# A nanobody against a Photorhabdus penicillin-binding protein

A phenylalanine sits in a loop of this Photorhabdus penicillin-binding protein, beside strands bearing isoleucines, threonines and a valine, with acidic residues nearby. That patch was the target for a 123-residue nanobody.

The target sequence, possibly a single domain of the protein: MPPLRVTFIPYNSLEDVDDVINNYINENPDVWDEPENNFGIITIIYNGDLTEHELENEVEGILEASVVVEPI

The starting nanobody: QVQLVETGGGLVQAGGSLRLSCAASGSISSLHLMGWFRQAPGKEREFVATIIVSVGITYYADSVKGRFTISRDNGKNMVYLQMHSLKPEDTAIYYCAAGRARTSRGERSSDYWGQGTQVTVSS

Folding the sequences together gives this model.
Amino acid sequence: MPPLRVTFIPYNSLEDVDDVINNYINENPDVWDEPENNFGIITIIYNGDLTEHELENEVEGILEASVVVEPI
Amino acid sequence: QVQLVETGGGLVQAGGSLRLSCAASGSISSLHLMGWFRQAPGKEREFVATIIVSVGITYYADSVKGRFTISRDNGKNMVYLQMHSLKPEDTAIYYCAAGRARTSRGERSSDYWGQGTQVTVSS
Repeated sequence: MPPLRVTFIPYNSLEDVDDVINNYINENPDVWDEPENNFGIITIIYNGDLTEHELENEVEGILEASVVVEPI
Repeated sequence: QVQLVETGGGLVQAGGSLRLSCAASGSISSLHLMGWFRQAPGKEREFVATIIVSVGITYYADSVKGRFTISRDNGKNMVYLQMHSLKPEDTAIYYCAAGRARTSRGERSSDYWGQGTQVTVSS
């Protein structure tokens, strides 16, 4: 299955964003890569079997952020 | 391995416009994010605008929303910041930034910064 990239763009400066993301991904460590933080924008690679739309729905709301899911 | 060069800064009257350019070179095929930051004298560097390279989706700081537009060319090696309705509080050094997405587990992501270009808005 081709990987998907999930990008979170926080609406506001957030405290402990890395902790929230790490807690979420550690519930399924086999399908998530380690998160990246560029300028406060969080990117995580997904290696599981969900489609773009399914993944978008799955991750919506884990941060107060805009979410973009794209194939890579 | 990525170099960023900003141009287009200068002195402009309040209410005026400027267009900043950022040229990226080097190993640029894996860049995920490009953006603009600024730093005024005595202040910390602050976010201005970003673009997600692959999809062209843009985001702006509230302070510039509606006045500034970030864009890129189809070649993916130029990013622009079009600034309108400039105010004296927009005076700052503007930095281009780029982020490389990690390509493998354990590899660290990379941020790249330009040297900056001065924008001065006189009242």

A script chose mutations and applied them to the best design so far, the baseline. Plausible as they may look, all structures and binding effects here were computed, and none was measured. Residues are numbered sequentially along each chain, not by an antibody scheme.

At the start, CDR2 lay across the target's strands and CDR3 reached the acidic residues. The target's Phe39 was surrounded by the binder's Leu33, Phe37, Ala97, Asp111 and Trp113.

## Round 1: Val55Ala

The binder's Val55, in CDR2, rested against the target's Glu70. Shrinking it to alanine left predicted affinity about the same. Ala55 only grazed Glu70, so the original contact probably contributed little.

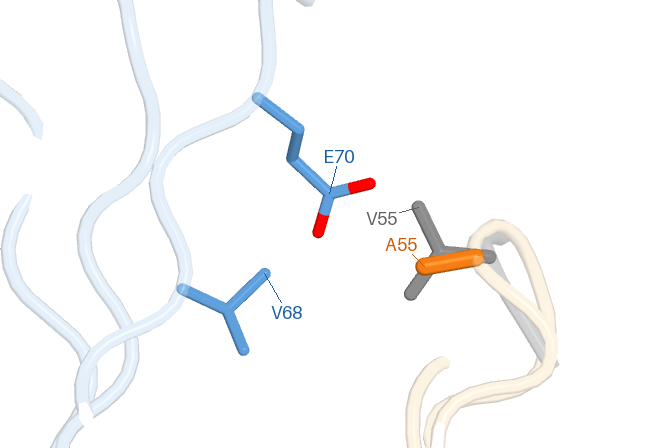
Val55Ala near the target's Val68 and Glu70, with the old side chain gray, the new one orange and target residues blue. Each close-up shows one of several predicted models, with close polar atoms joined by dashes; a bond that most other predictions lack is treated as absent in the text.

## Round 2: Ala98Leu and Arg102Leu

In CDR3, Ala98 brushed the target's Phe39, while Arg102 formed a salt bridge with Glu34 and hydrogen bonds involving Glu34 and Glu36. The double mutant came out level in the prediction.

Leu98 still hardly reached Phe39, and Leu102 lay against the target's Glu36 and Ile45. The binder's His32 lost a hydrogen bond to Arg5 but gained contact with Thr7. New packing may have offset the lost polar interactions.

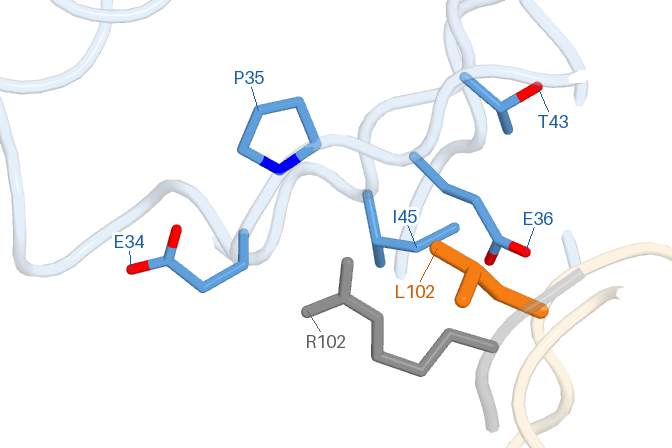
Arg102Leu with the target's Glu34, Glu36 and Ile45.

## Round 3: Ser54Lys

Ser54 of CDR2 hydrogen-bonded to the target's Glu70. With lysine there, predicted affinity hardly moved. Despite its complementary charge, Lys54 formed no salt bridge and only skimmed Glu70, Pro71 and Ile72, perhaps because a long, flexible side chain is costly to pin down.

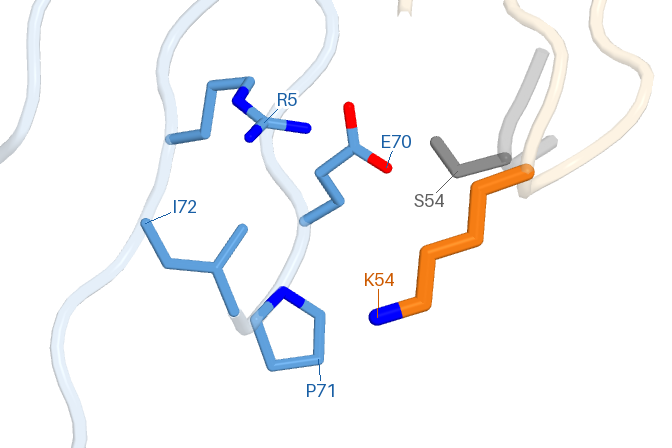
Ser54Lys near the target's Glu70, Pro71 and Ile72.

## Round 4: Asp111Phe

CDR3's Asp111 hydrogen-bonded to the target's Asn38 and lay against both it and Phe39. The phenylalanine variant came out behind in the prediction, with no reliable binding pose. A second aromatic ring near Phe39 might seem attractive, but it removed a hydrogen-bonding group and may have been too bulky.

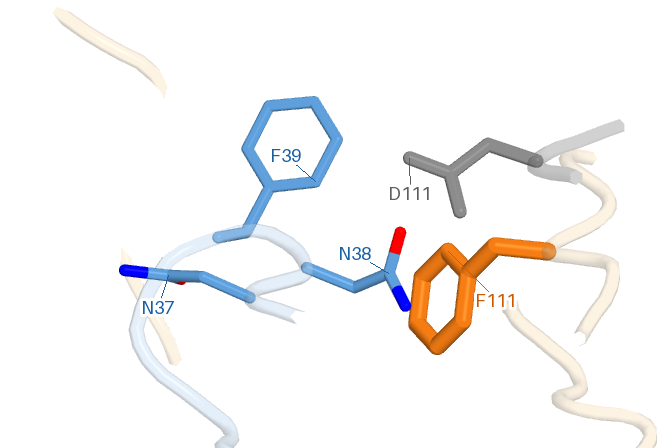
Asp111Phe beside the target's Asn38 and Phe39.

## Round 5: Arg102Lys

This time Arg102, the partner of the target's Glu34 and Glu36, was changed alone. Predicted affinity held steady. Lys102 made salt bridges with Asp33 and Glu36 instead, suggesting that this acidic stretch offers interchangeable partners. Since the leucine variant had also drawn level, even the charge may be optional.

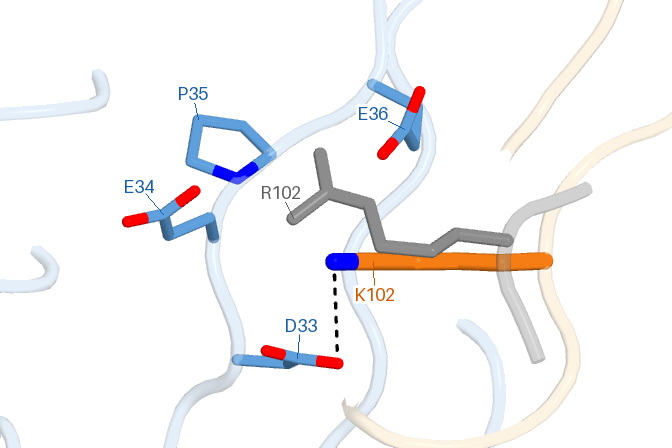
Arg102Lys among the target's Asp33, Glu34 and Glu36.

## Round 6: Ser54Asp

Aspartate replaced the binder's Ser54, the hydrogen-bond partner of the target's Glu70. The prediction was essentially a tie. Asp54 made only glancing contact with Arg5 and Glu70. With either charge tolerated, this position seemed to matter little.

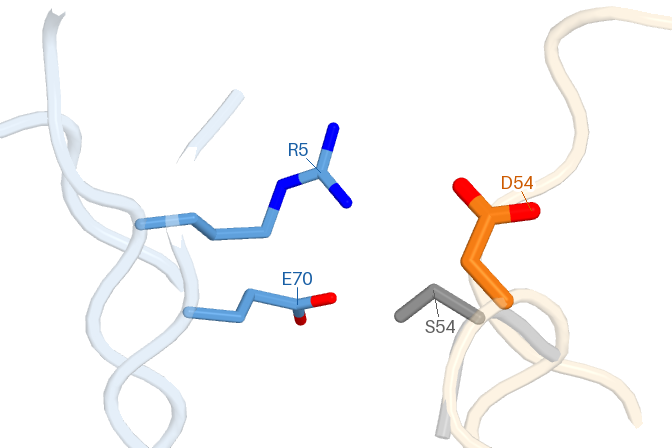
Ser54Asp with the target's Arg5 and Glu70.

## Round 7: Tyr59Glu and Asp111Leu

Tyr59 of CDR2 covered the target's Ile9 and Ser66, and Asp111 held its hydrogen bond to Asn38. Changing both decreased predicted affinity, and the complex could not be modelled with confidence.

Glutamate is a poor substitute for a ring lying on isoleucine, and leucine, like phenylalanine before it, cannot make the aspartate's hydrogen bond. Either change could have been responsible.

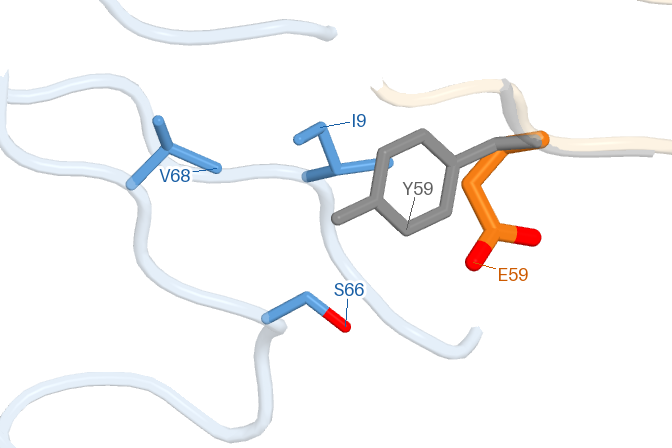
Tyr59Glu, laid onto the earlier design's pose, near the target's Ile9, Ser66 and Val68.

## Round 8: Gly99Ala

Gly99 in CDR3 was only just in touch with the target's Asn38 and Phe39. Adding a methyl group made no real difference to predicted affinity. Ala99 settled against both residues, but the binder's Arg102 lost its backbone hydrogen bond to Glu36, so gain and loss may have cancelled.

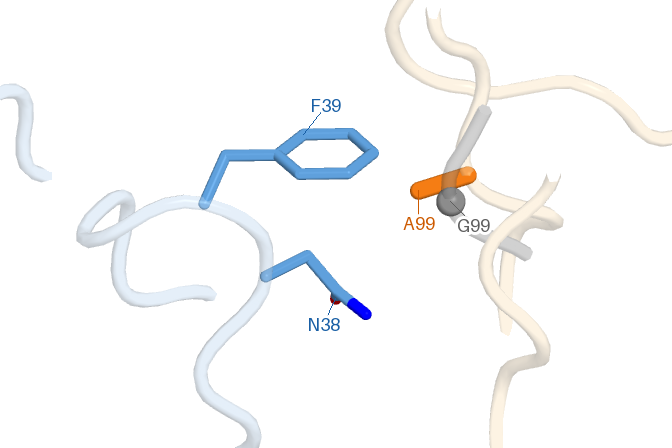
Gly99Ala beside the target's Asn38 and Phe39.

## Round 9: Ile52Tyr and Ala97Arg

CDR2's Ile52 sat on the target's Thr7 and Val68, and CDR3's Ala97 on Phe39. In the prediction this pair fell behind, and no dependable pose emerged. Both replacements were larger, and arginine brought a charge to a hydrophobic contact. Crowding is a reasonable guess, though it cannot be assigned to either site.

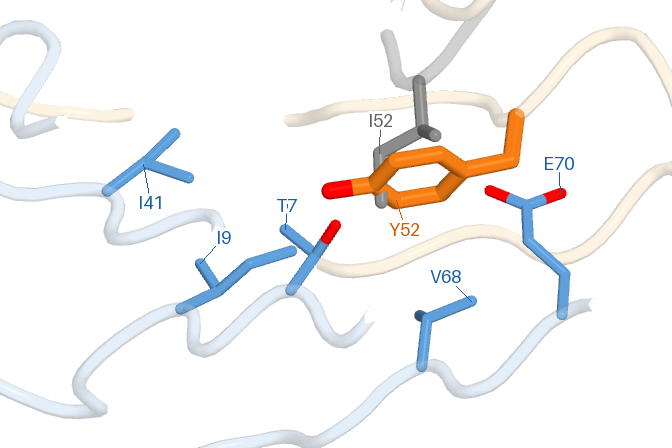
Ile52Tyr with the target's Thr7, Ile9 and Val68.

## Round 10: Gly35Trp and Ile52Leu

Gly35, at the end of CDR1, had no consistent contact with the target, while Ile52 touched Thr7 and Val68. Predicted affinity increased, and the double mutant became the baseline.

Trp35 reached the target's Asn38, and Leu52 added Ile9 to its contacts. The whole pose shifted: the binder's Phe47 met Phe39 as Leu33 left it, Ile57 moved from Val68 to Ile9, and Tyr59 from Ile9 to Ile41. The tryptophan may have filled empty space and reseated the nanobody, but the two mutations share the credit.

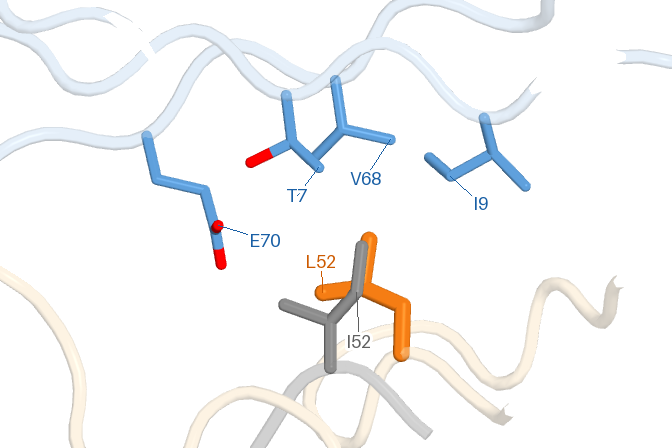
Ile52Leu with the target's Thr7, Ile9 and Val68.

## Round 11: Trp35Gly and Arg108Glu

The binder's Trp35, now against the target's Asn38, was reverted, and CDR3's Arg108, loosely touching Glu34 and Glu36, had its charge reversed. The variant came out behind in the prediction.

Neither new residue kept a stable contact. Phe47 left the target's Phe39, and Ile57 and Tyr59 slid back to their original partners even though Leu52 remained. That suggests Trp35 supported the new pose, although placing glutamate near an acidic stretch may also have hurt.

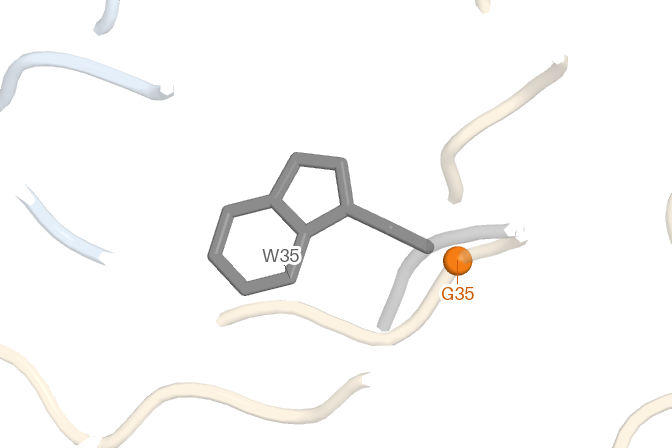
Trp35Gly, with the old binder laid onto the new pose and no target residue close enough to draw.

## Round 12: Leu52Met

The binder's Leu52 spanned the target's Thr7, Ile9 and Val68. Methionine came out ahead in the prediction and was carried forward.

Met52 touched Thr7 and Val68 but not Ile9. Elsewhere, the binder's His32 gained contact with Thr7 and Ala101 with Arg5. An unbranched, flexible side chain may have let neighbouring loops settle closer, since its own contacts do not explain the gain.

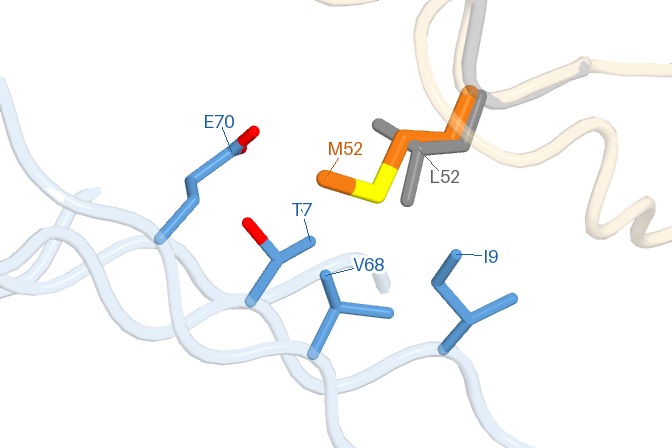
Leu52Met over the target's Thr7, Ile9 and Val68.

## Round 13: Ala101Asp

Ala101 in CDR3 leaned on the target's Arg5. Aspartate there decreased predicted affinity. Yet Asp101 formed a salt bridge with Arg5, and the binder's His32 gained a hydrogen bond to the same arginine. The contacts alone do not account for the loss; possibly the cost of stripping water from the carboxylate outweighed the pairing.

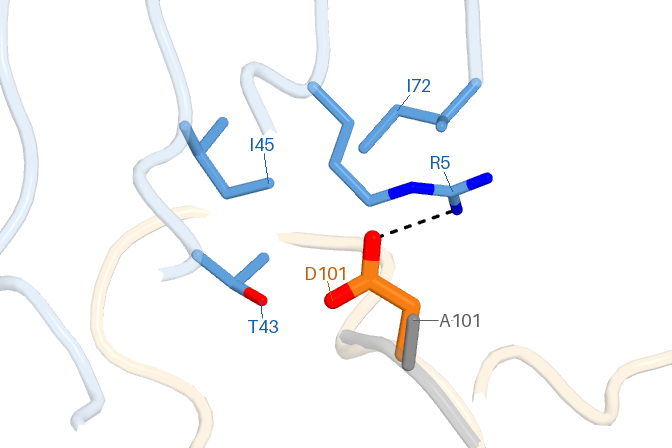
Ala101Asp with the target's Arg5, Thr43, Ile45 and Ile72.

## Round 14: Val55Met and Ser109Met

By now the binder's Val55 lay on the target's Val68, and CDR3's Ser109 hydrogen-bonded to Glu36 through both backbone and side chain. With two methionines, the design trailed the baseline in the prediction.

Met55 kept the Val68 contact, while Met109 retained only the backbone bond. Losing the hydroxyl is the most visible explanation, though it was not tested alone.

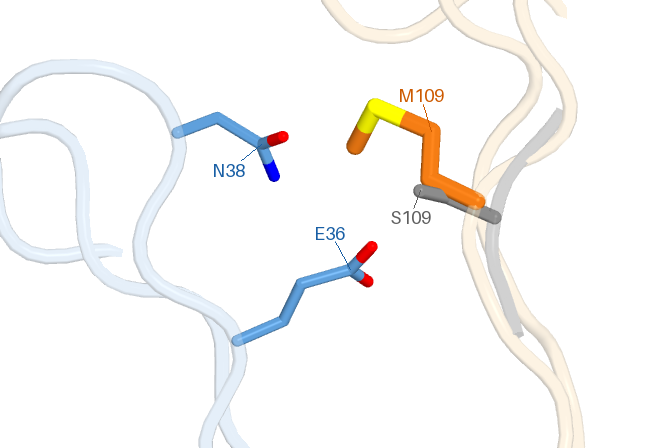
Ser109Met near the target's Glu36 and Asn38.

## Round 15: Tyr59Gln and Arg108Asn

In this baseline, the binder's Tyr59 lay against the target's Pro10, Asn12 and Ile41, and Arg108 had a salt bridge with Glu36. Predicted affinity decreased sharply when both were replaced.

Gln59 hydrogen-bonded to the backbone of Pro10 and Tyr11 but left Ile41, and Asn108 found no lasting partner. The binder's Trp35 gained contact with Phe39, but Phe47 lost it, and the Ser54 bond to Glu70 and the Ser109 backbone bond to Glu36 disappeared. The new hydrogen bonds apparently could not repay such widespread losses.

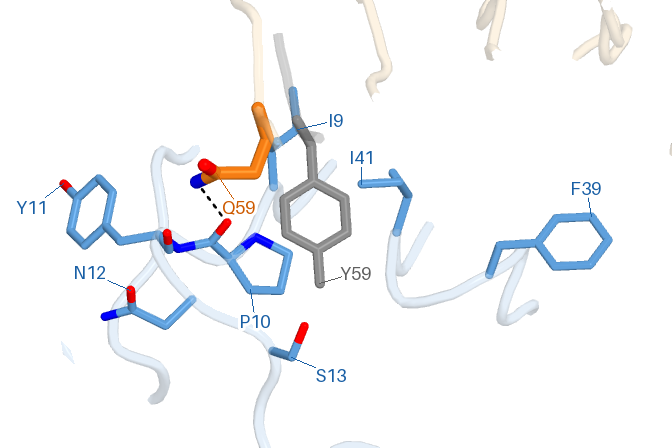
Tyr59Gln with the target's Ile9, Pro10, Tyr11, Asn12 and Ile41.

## Round 16: Gly99Thr

The binder's Gly99 no longer had any regular contact with the target. Threonine came out far ahead in the prediction, giving a new baseline.

Thr99 itself merely brushed the target's Asn38, but the binder's Trp35 now also pressed against Phe39 and Ile41. The benefit was probably indirect, with a branched residue stiffening CDR3 or nudging the tryptophan into place. Alanine had been neutral here, but it is smaller and was tried before Trp35 arrived.

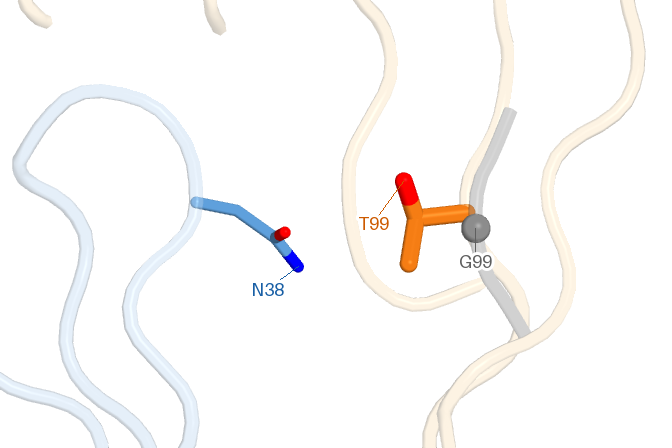
Gly99Thr beside the target's Asn38.

## Round 17: Ile57Ser and Ser104Leu

CDR2's Ile57 rested on the target's Ile9 and Ser66, while CDR3's Ser104 grazed Asp33 and Ile45. Together the mutations decreased predicted affinity, and neither was kept.

Ser57 touched only Ile9, and Leu104 scarcely reached Asp33. The pair seems to have given up hydrophobic cover on the strands without gaining any elsewhere.

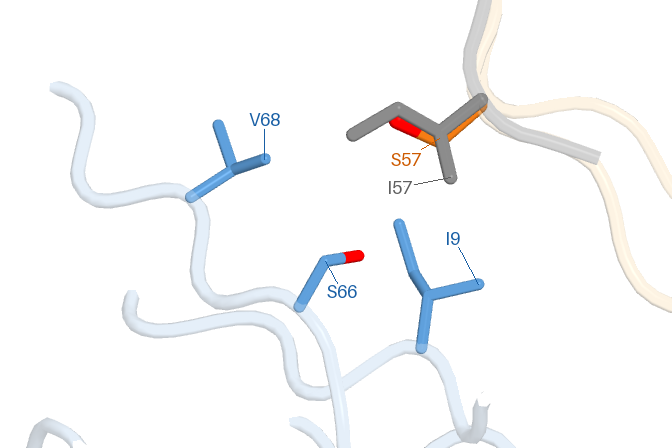
Ile57Ser with the target's Ile9, Ser66 and Val68.

## The resulting design

The best design came from round 16 and carried Gly35Trp, Ile52Met and Gly99Thr. It came out far ahead of the start in the prediction, with a confidently modelled interface.

Its sequence: QVQLVETGGGLVQAGGSLRLSCAASGSISSLHLMWWFRQAPGKEREFVATIMVSVGITYYADSVKGRFTISRDNGKNMVYLQMHSLKPEDTAIYYCAATRARTSRGERSSDYWGQGTQVTVSS

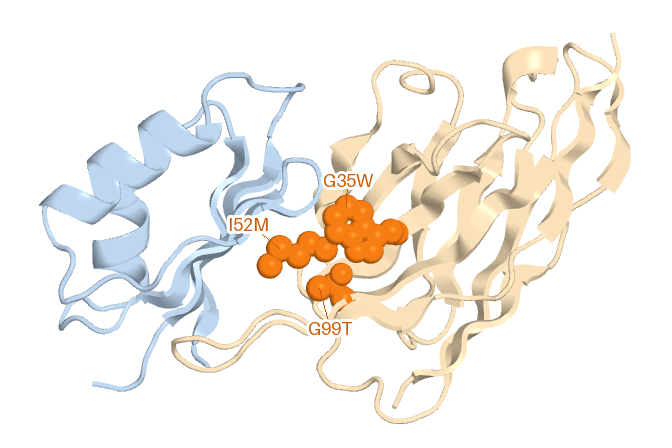
The final complex, with the target pale blue, the binder pale orange and side chains that differ from the start shown as orange spheres.

## What this target wants

The predictions favor hydrophobic cover over the target's Phe39 and Ile41. The binder supplied it with Trp35, Phe37 and Phe47 around the phenylalanine, and Leu33, Trp35, Thr50 and Tyr59 on the isoleucine. Alongside Trp35, threonine at binder position 99 was strongly preferred to glycine.

Over the target's Thr7, Ile9 and Val68, they favor medium-sized nonpolar side chains, with methionine ahead of leucine at binder position 52. Ile57 and Tyr59 look worth keeping, although each was only changed alongside another mutation.

The target's Asp33, Glu34 and Glu36 were met by arginines and a serine in CDR3. The binder's Ser109 and Arg108 look worth preserving, with the same caveat, whereas positions 54 and 102 tolerated varied chemistry in the starting pose.

The predictions argue against aspartate at binder position 101 and, at least in the starting pose, against hydrophobic replacements for Asp111 or enlarging positions 52 and 97 together. A new salt bridge or hydrogen bond was no guarantee of higher predicted affinity; the gains came with added packing, often at residues other than the one mutated.